# SCP domain-containing protein (unclassified Marinoscillum): nanobody binder

Target sequence: MKRSANLILLIITVLLSGSSCRDKSEDPKPSHEELQAAILIGINHHRVSLGLTALKENDILDRIATEHSANMADGDIPLSHEGFVQRFEQASKETGASAIGENVGSNYANAAELVKAWLASDENRENIESDYTHVGIGIADDADGNRFFTQLLARI

Starting nanobody sequence: QVQLQESGGGLVQAGGSLRLSCAASGTTISGNYVGWYRQAPGKEREFVAAILSDGGLDYADSVKGRFTISRDNAKNTVYLQMNSLKPEDTAVYYCAVGLVGPSGSIARLYWGQGTQVTVSS

Modelled complex:
Amino acid sequence: MKRSANLILLIITVLLSGSSCRDKSEDPKPSHEELQAAILIGINHHRVSLGLTALKENDILDRIATEHSANMADGDIPLSHEGFVQRFEQASKETGASAIGENVGSNYANAAELVKAWLASDENRENIESDYTHVGIGIADDADGNRFFTQLLARI
Amino acid sequence: QVQLQESGGGLVQAGGSLRLSCAASGTTISGNYVGWYRQAPGKEREFVAAILSDGGLDYADSVKGRFTISRDNAKNTVYLQMNSLKPEDTAVYYCAVGLVGPSGSIARLYWGQGTQVTVSS
């Protein structure tokens, strides 16, 4: 009896979840964790193909990058590098980083499209190809589900 | 060419004082991050003190109340006054200037060659 009630609930939940995709959106959006991992793989695939050292993920840089993505998603600042000076100073203090580069983006469906867009921009590509050792990736969503991305590259 | 020239290091007994200077050329220090870092033998370089680009002061916990960072913009020089020195303050001290590129998306620290501070017990 309890299994039947749970099964009915599961069926209703699954059907409602499946049915709630009215516009037949493509695949579900990947999680922030899935995006972080895929962006790191994409960036490092590019760097290694050029003979550059693969970047190591850094939790402090992830946090600083996420805070910036959240500020953009909240509408406190536009999609931009606003406040970059403070992020550089914070990263330098907390990690010892001697060089920092920043890339930003919004509203990419997956990591491959974001990485492709960054590599198509001379400024963003130059950051990705520079002499860094570590990376942080921060992702935040606004109330409408729009995604904001920040990448901090650092020489530590 | 950004160049930083440190001076004022030396040997001092515990409880003593030293004043480090860092003269900058090829850039201005006004409005930019300026800082002091140090590296003891066998250890990684660590943050000591900074003047942030907004003028705020920041210190590592281990030096608060003993060290004072300051600058003279007219001389393009940053200082570290070190009081109540301890043997654990023994290190090479490096001056750094942080410069943000014109795009506002790239920044680097530029380093001096360092000056040795040795605090004997």

Structures and binding effects on this page all come from computation on modelled interfaces; nothing has been measured at the bench. Residues are numbered sequentially along each chain, not by an antibody scheme.

## CDR1 beside Glu89

The first mutant carries a single substitution, Tyr33 to His. In the starting design, the binder's Tyr33 sits in CDR1 and packs against Glu89 on a target helix.

Next to the best design so far, the Tyr33 to His variant is predicted to bind the target far worse, so Tyr33 stays. The model finds no trustworthy placement for this mutant, so new contacts can't be read. A likely reason is that His is smaller than Tyr and covers less of Glu89.

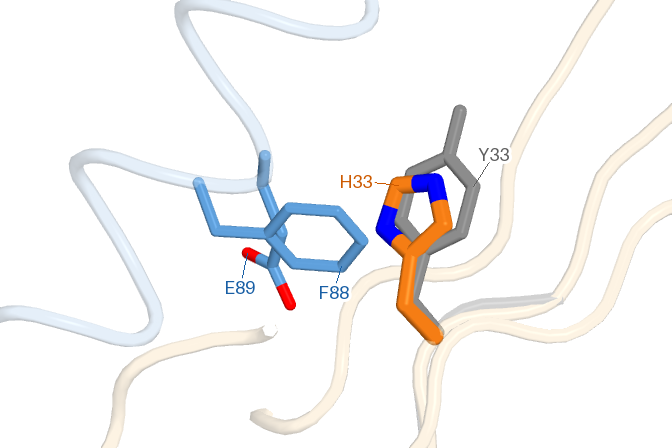
Tyr33 to His in the binder, laid onto the earlier design's pose, with the old side chain gray, the new one orange and target residues Phe88 and Glu89 blue. Dashes in these pictures mark polar contacts in a single prediction; a bond that most other predictions lack is treated as absent in the text.

## The CDR3 loop, from Phe88 to Glu123

The next mutant is Gly104 to Gln. Gly104 lies in CDR3, where it makes only slight contact with the target's His81 and Phe84.

Incorporating Gly104 to Gln is predicted to improve affinity, and the substitution is carried forward. The listed contacts hardly change: Gln104 still grazes His81 and Phe84. They don't explain the gain, though a longer polar side chain may suit this edge better than no side chain at all.

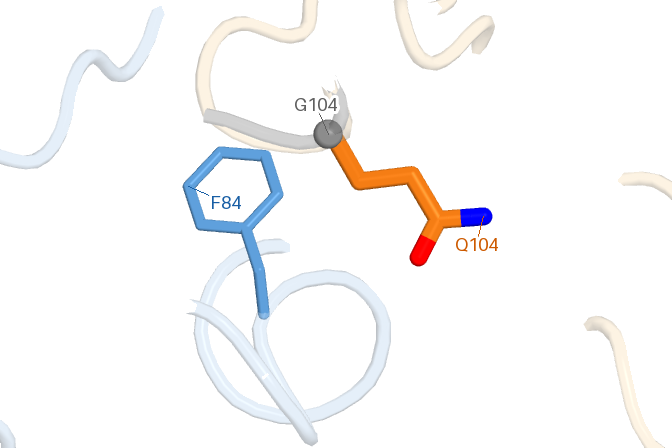
Gly104 to Gln in the binder, near target residue Phe84.

Leu99 to Met comes next. Leu99, also in CDR3, has a marginal contact with the target's Phe88.

For this binder, Leu99 to Met is expected to be about binding-neutral, and Leu99 is retained. Met99 has no steady contact with the target. Since the original contact was so slight, there was probably little to lose.

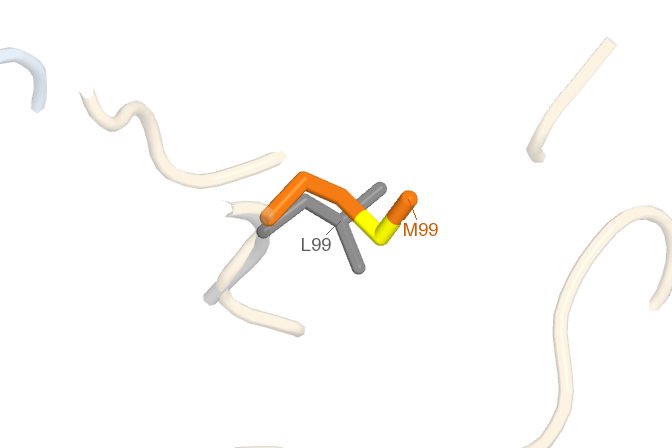
Leu99 to Met in the binder, with no target residue close enough to be drawn.

Another mutant changes Ser105 to Phe. Ser105 packs on His81, shares a backbone-to-backbone hydrogen bond with Glu102 and hydrogen-bonds to Glu123, all on the target.

mutation: Ser105 to Phe | predicted binding call: weakened relative to the best design so far. Ser105 therefore stays. Phe105 keeps the backbone bond and packs on His81, Glu123 and Asn127, but the hydrogen bond to Glu123 is gone. A nonpolar ring is probably a poor trade for a polar group beside an acidic residue.

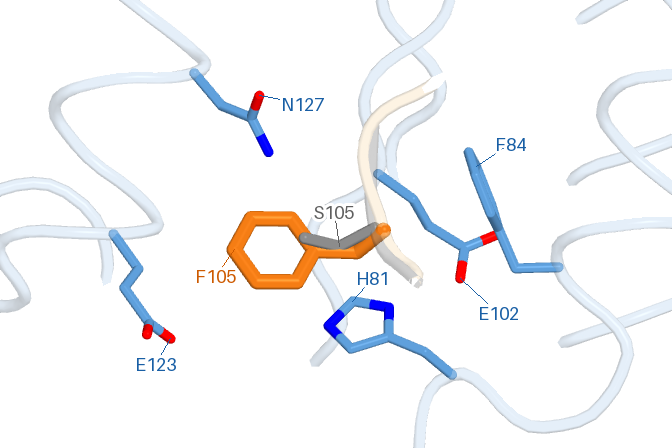
Ser105 to Phe in the binder, with target residues His81, Phe84, Glu102, Glu123 and Asn127.

Four CDR3 substitutions then arrive together: Gly98 to Glu, Leu99 to Pro, Ser103 to Asn and Ser105 to Gly. Beforehand, Gly98 and Leu99 lightly touch Phe88, Ser103 lightly touches Glu123, and Ser105 makes the contacts described above.

Per the model, this combination probably lowers affinity for the target by a large margin, and none of it is kept. No reliable pose emerges, so the cause can't be assigned to one change. One possibility is that Pro99 and Gly105 alter the loop's backbone preferences.

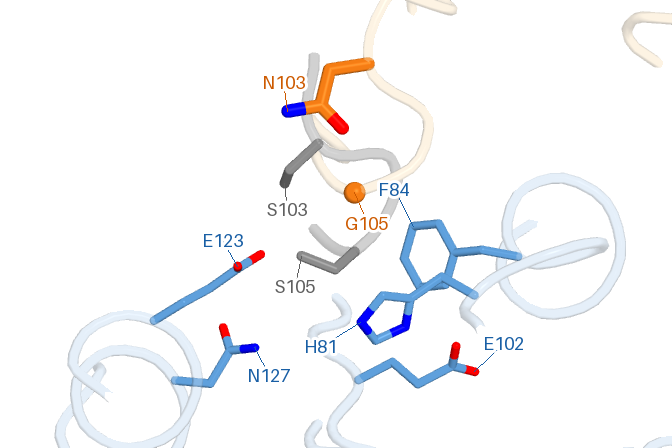
Ser105 to Gly and Ser103 to Asn in the binder, laid onto the earlier design's pose, with target residues His81, Phe84, Glu102, Glu123 and Asn127.

Leu109 to Ile tests the far end of CDR3. Leu109 packs on the target's Phe88 and Ser98 and pairs backbone to backbone with Ser98.

Looked at Leu109 to Ile today. Predicted call: does next to nothing to binding, so Leu109 stays. Ile109 keeps all of those contacts and adds packing on Ser92, while the binder's Val100 now also packs on Phe88. The two side chains are similar in size and equally nonpolar, which probably explains the tie.

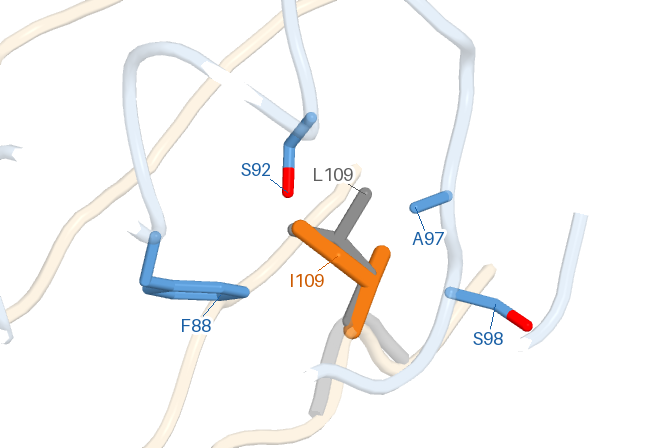
Leu109 to Ile in the binder, with target residues Phe88, Ser92, Ala97 and Ser98.

The following mutant is Ser103 to Gly. Ser103 makes a faint contact with the target's Glu123.

Next to the best design so far, the Ser103 to Gly variant is predicted to bind the target about equally well, and Ser103 is retained. Gly103 lies lightly against His81 and Glu123. The serine side chain probably contributes little here.

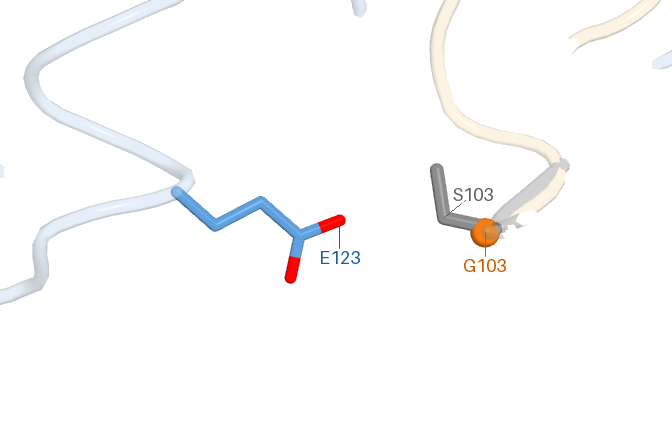
Ser103 to Gly in the binder, near target residue Glu123.

Ile106 to Thr follows. Ile106 has light contacts with the target's Phe84, Ile100, Gly101, Asn127 and Tyr132.

Incorporating Ile106 to Thr is predicted to raise affinity, and Thr106 joins Gln104 in the best design so far. Thr106 grazes the same five residues, so the contact list doesn't account for the gain. Its added polarity may suit a mixed surface that includes Asn127 and Tyr132.

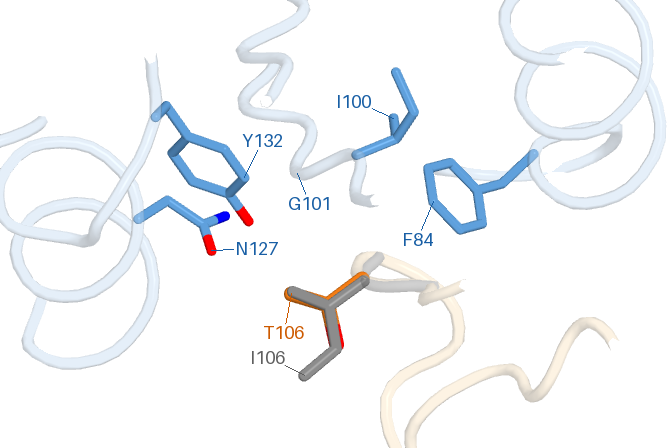
Ile106 to Thr in the binder, with target residues Phe84, Ile100, Gly101, Asn127 and Tyr132.

## CDR1 and CDR3 together

One mutant combines Tyr33 to Asp, Ser105 to Ala, Ala107 to Leu and Leu109 to Arg. Tyr33 packs on Glu89; Ser105 packs on His81 and pairs with Glu102 through the backbone. Ala107 packs on Phe84 and Phe88 and pairs with Ile100 through the backbone, while Leu109 covers Phe88 and Ser98.

For this binder, the combination is predicted to hinder binding severely, and it is dropped. The model offers no dependable pose. Asp33 would put a negative charge near Glu89, a plausible problem, but the four effects can't be separated.

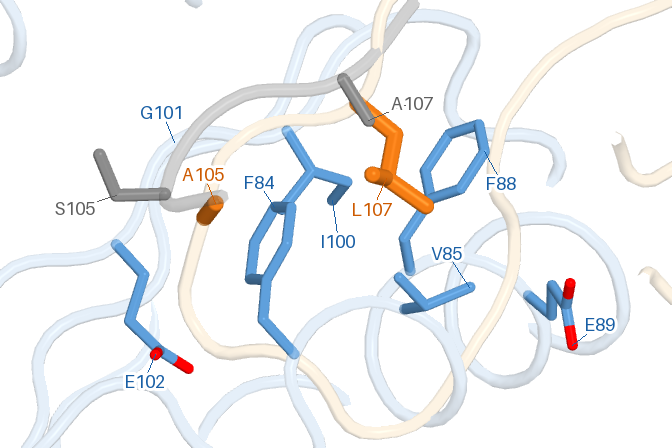
Ser105 to Ala and Ala107 to Leu in the binder, laid onto the earlier design's pose, with target residues Phe84, Val85, Phe88, Glu89, Ile100, Gly101 and Glu102.

## CDR2 and CDR3 facing charged residues

The next mutant pairs two CDR2 substitutions, Ser53 to Ala and Asp54 to Ser, with two in CDR3, Ser105 to Arg and Arg108 to Glu. Ser53 hydrogen-bonds to Glu89 through both its backbone and its side chain, and Asp54 has no steady target contact. Ser105 packs on His81 and pairs with Glu102, while Arg108 packs on Ala99.

mutation: Ser53 to Ala, Asp54 to Ser, Ser105 to Arg, Arg108 to Glu | predicted binding call: improved relative to the best design so far. All four are carried forward. Ala53 keeps only the backbone bond to Glu89, and Ser54 remains without steady contact. Arg105 gains a salt bridge with Glu123 and a hydrogen bond to Asn124, and Glu108 forms a salt bridge with the target's Arg155. These opposite-charge pairs are the likely source of the gain, though this mutant can't divide the credit.

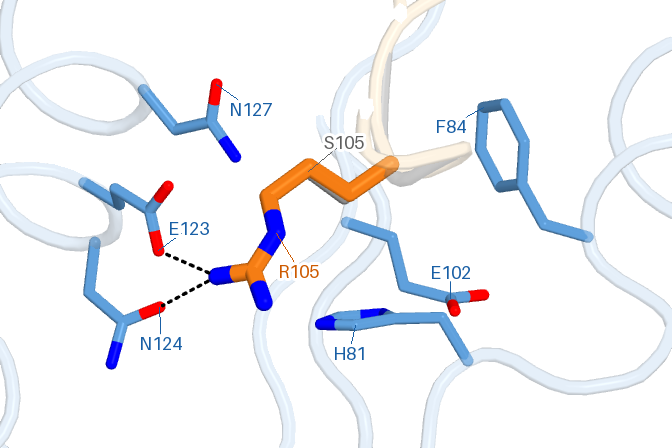
Ser105 to Arg in the binder, with target residues His81, Phe84, Glu102, Glu123, Asn124 and Asn127.

## The end of CDR3, and the charged contacts again

Leu109 to Arg is now tried alone. Leu109 still packs on Phe88 and Ser98 and pairs with Ser98.

Per the model, Leu109 to Arg probably lowers affinity for the target, so Leu109 stays. Arg109 retains those contacts, adds packing on Ser92 and reaches the backbone of Gly96 and Ala97 with side-chain hydrogen bonds. The extra bonds apparently don't repay the cost of placing a charge against Phe88.

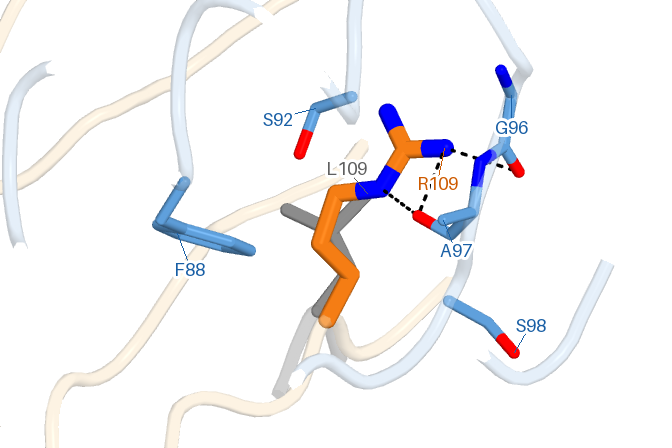
Leu109 to Arg in the binder, with target residues Phe88, Ser92, Gly96, Ala97 and Ser98.

Four CDR3 substitutions come next: Gly98 to Arg, Ser103 to Asp, Arg105 to Phe and Thr106 to Phe. Gly98 touches Phe88 lightly, Ser103 is close to Glu123, Arg105 holds Glu123 and Asn124, and Thr106 grazes its five neighbors.

Looked at this combination today. Predicted call: greatly reduces binding, so none is kept. Arg98 packs on Val85 and Phe88, Phe105 gains a backbone hydrogen bond to Asn127, and the binder's Tyr37 bonds to Ser92. However, Val100 loses its packing on Phe84 and Val85, and the Arg105 salt bridge disappears. Asp103 also brings a like charge close to Glu123, a probable contributor among several.

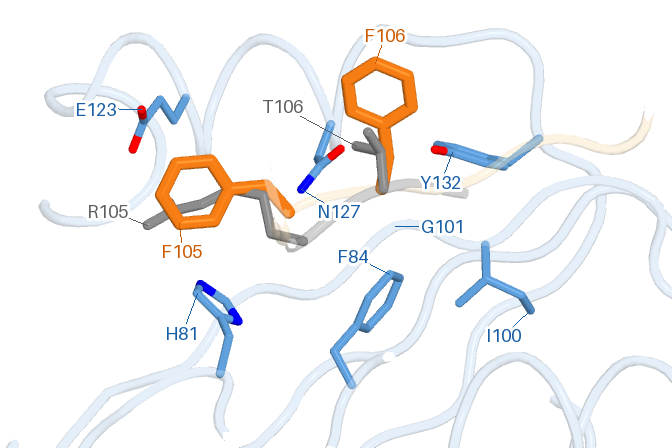
Arg105 to Phe and Thr106 to Phe in the binder, with target residues His81, Phe84, Ile100, Gly101, Glu123, Asn127 and Tyr132.

Leu109 to Phe returns to the residue that packs on Phe88 and Ser98.

Next to the best design so far, the Leu109 to Phe variant is predicted to bind the target far worse, and Leu109 remains. Phe109 keeps the old contacts and adds Ser92, so the contacts don't explain the size of the loss. The bulkier aromatic ring may simply fit poorly.

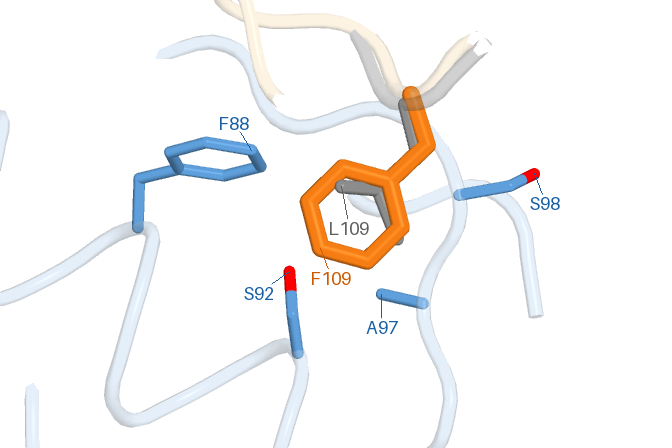
Leu109 to Phe in the binder, with target residues Phe88, Ser92, Ala97 and Ser98.

Arg105 to Leu isolates the position that holds Glu123 and Asn124.

Incorporating Arg105 to Leu is predicted to reduce affinity, so Arg105 stays. Leu105 still packs on His81 and Glu123 and pairs with Glu102, but the salt bridge and the bond to Asn124 vanish; Val100 also loses its packing on Val85. Losing the positive charge beside Glu123 is the likely reason.

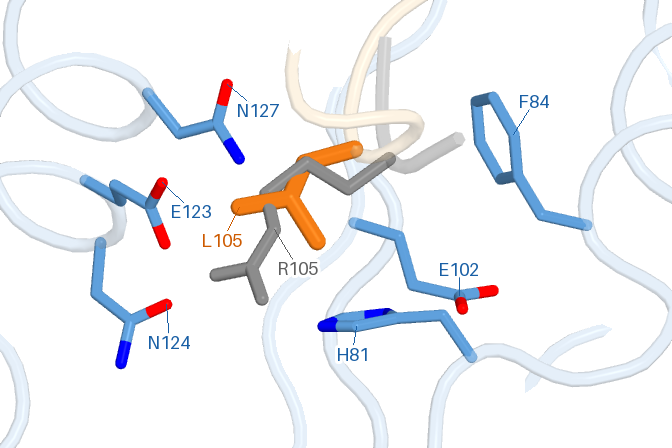
Arg105 to Leu in the binder, with target residues His81, Phe84, Glu102, Glu123, Asn124 and Asn127.

## Across the loops once more

This mutant joins Tyr33 to Arg, Gly98 to Asn, Thr106 to Ser and Ala107 to Leu. Tyr33 covers Glu89, Gly98 and Thr106 make light contacts, and Ala107 packs on Phe84 and Phe88.

For this binder, the combination is predicted to hinder binding badly, and it is discarded. There is again no usable pose. The larger Leu107 may crowd the two phenylalanines, but nothing here isolates it.

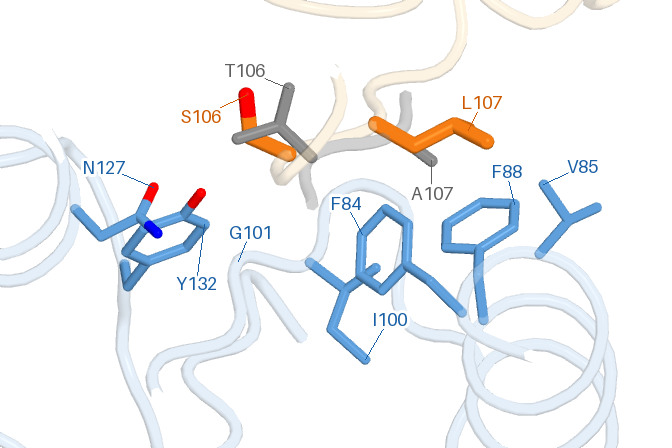
Ala107 to Leu and Thr106 to Ser in the binder, with target residues Phe84, Val85, Phe88, Ile100, Gly101, Asn127 and Tyr132.

Another mutant combines Leu52 to Val and Tyr59 to Arg in CDR2 with Gly98 to Asp and Gln104 to Thr in CDR3. Leu52 packs on Glu89, Tyr59 lies lightly against Lys93, Gly98 touches Phe88, and Gln104 grazes His81 and Phe84.

mutation: Leu52 to Val, Tyr59 to Arg, Gly98 to Asp, Gln104 to Thr | predicted binding call: strongly weakened relative to the best design so far. None is kept. All four positions retain their contacts and Tyr37 gains a bond to Ser92, but Val100 loses its packing on Phe84 and Val85. Arg59 near Lys93 also sets like charges together, one possible cause among several.

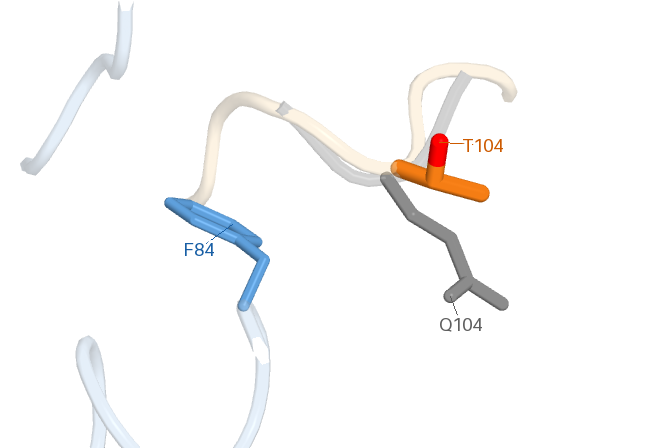
Gln104 to Thr in the binder, near target residue Phe84.

## The final design

The overall best carries Ser53 to Ala, Asp54 to Ser, Gly104 to Gln, Ser105 to Arg, Ile106 to Thr and Arg108 to Glu. It is predicted to bind far better than the starting design.

Final nanobody sequence: QVQLQESGGGLVQAGGSLRLSCAASGTTISGNYVGWYRQAPGKEREFVAAILASGGLDYADSVKGRFTISRDNAKNTVYLQMNSLKPEDTAVYYCAVGLVGPSQRTAELYWGQGTQVTVSS

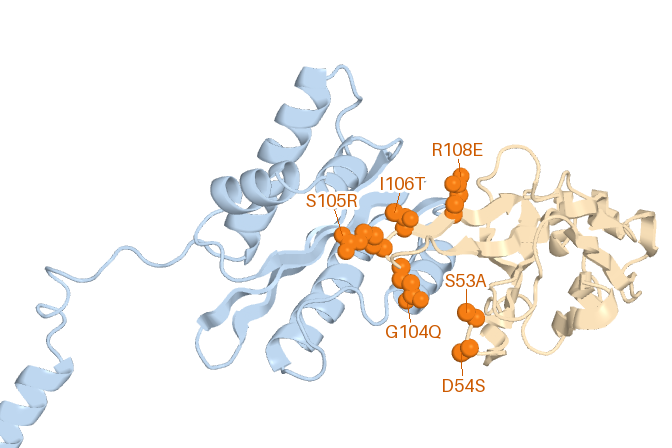
The whole final complex, with the target pale blue, the binder pale orange and the side chains that differ from the start shown as orange spheres.

## What this target wants from a binder

The predictions favor a compact nonpolar patch flanked by matched charges. Against Phe88 and Ser98, position 109 wants Leu or Ile; Arg is worse and Phe much worse. Ala107 and Val100 pack nearby. Leu107 appears only in failed combinations, so its own effect is unknown.

Beside Glu123, position 105 favors Arg; Leu weakens the final design, and Phe was already worse than Ser earlier. Glu108 facing Arg155 looks sensible, but it was never tested apart from its partners. Asp58, in salt-bridge contact with Lys93 throughout, was never varied.

Tyr33 should stay over Glu89: His alone is costly, while Asp and Arg were tried only in failing groups. Gln104 and Thr106 are favored over the original Gly and Ile, for reasons the contacts leave open. Position 99 accepts Met and position 103 accepts Gly, so neither side chain seems critical.

Avoid like charges near Glu89, Lys93 and Glu123, as a precaution rather than a proven rule. Treat Gly98 cautiously too: every combination replacing it fails, though no mutant isolates it.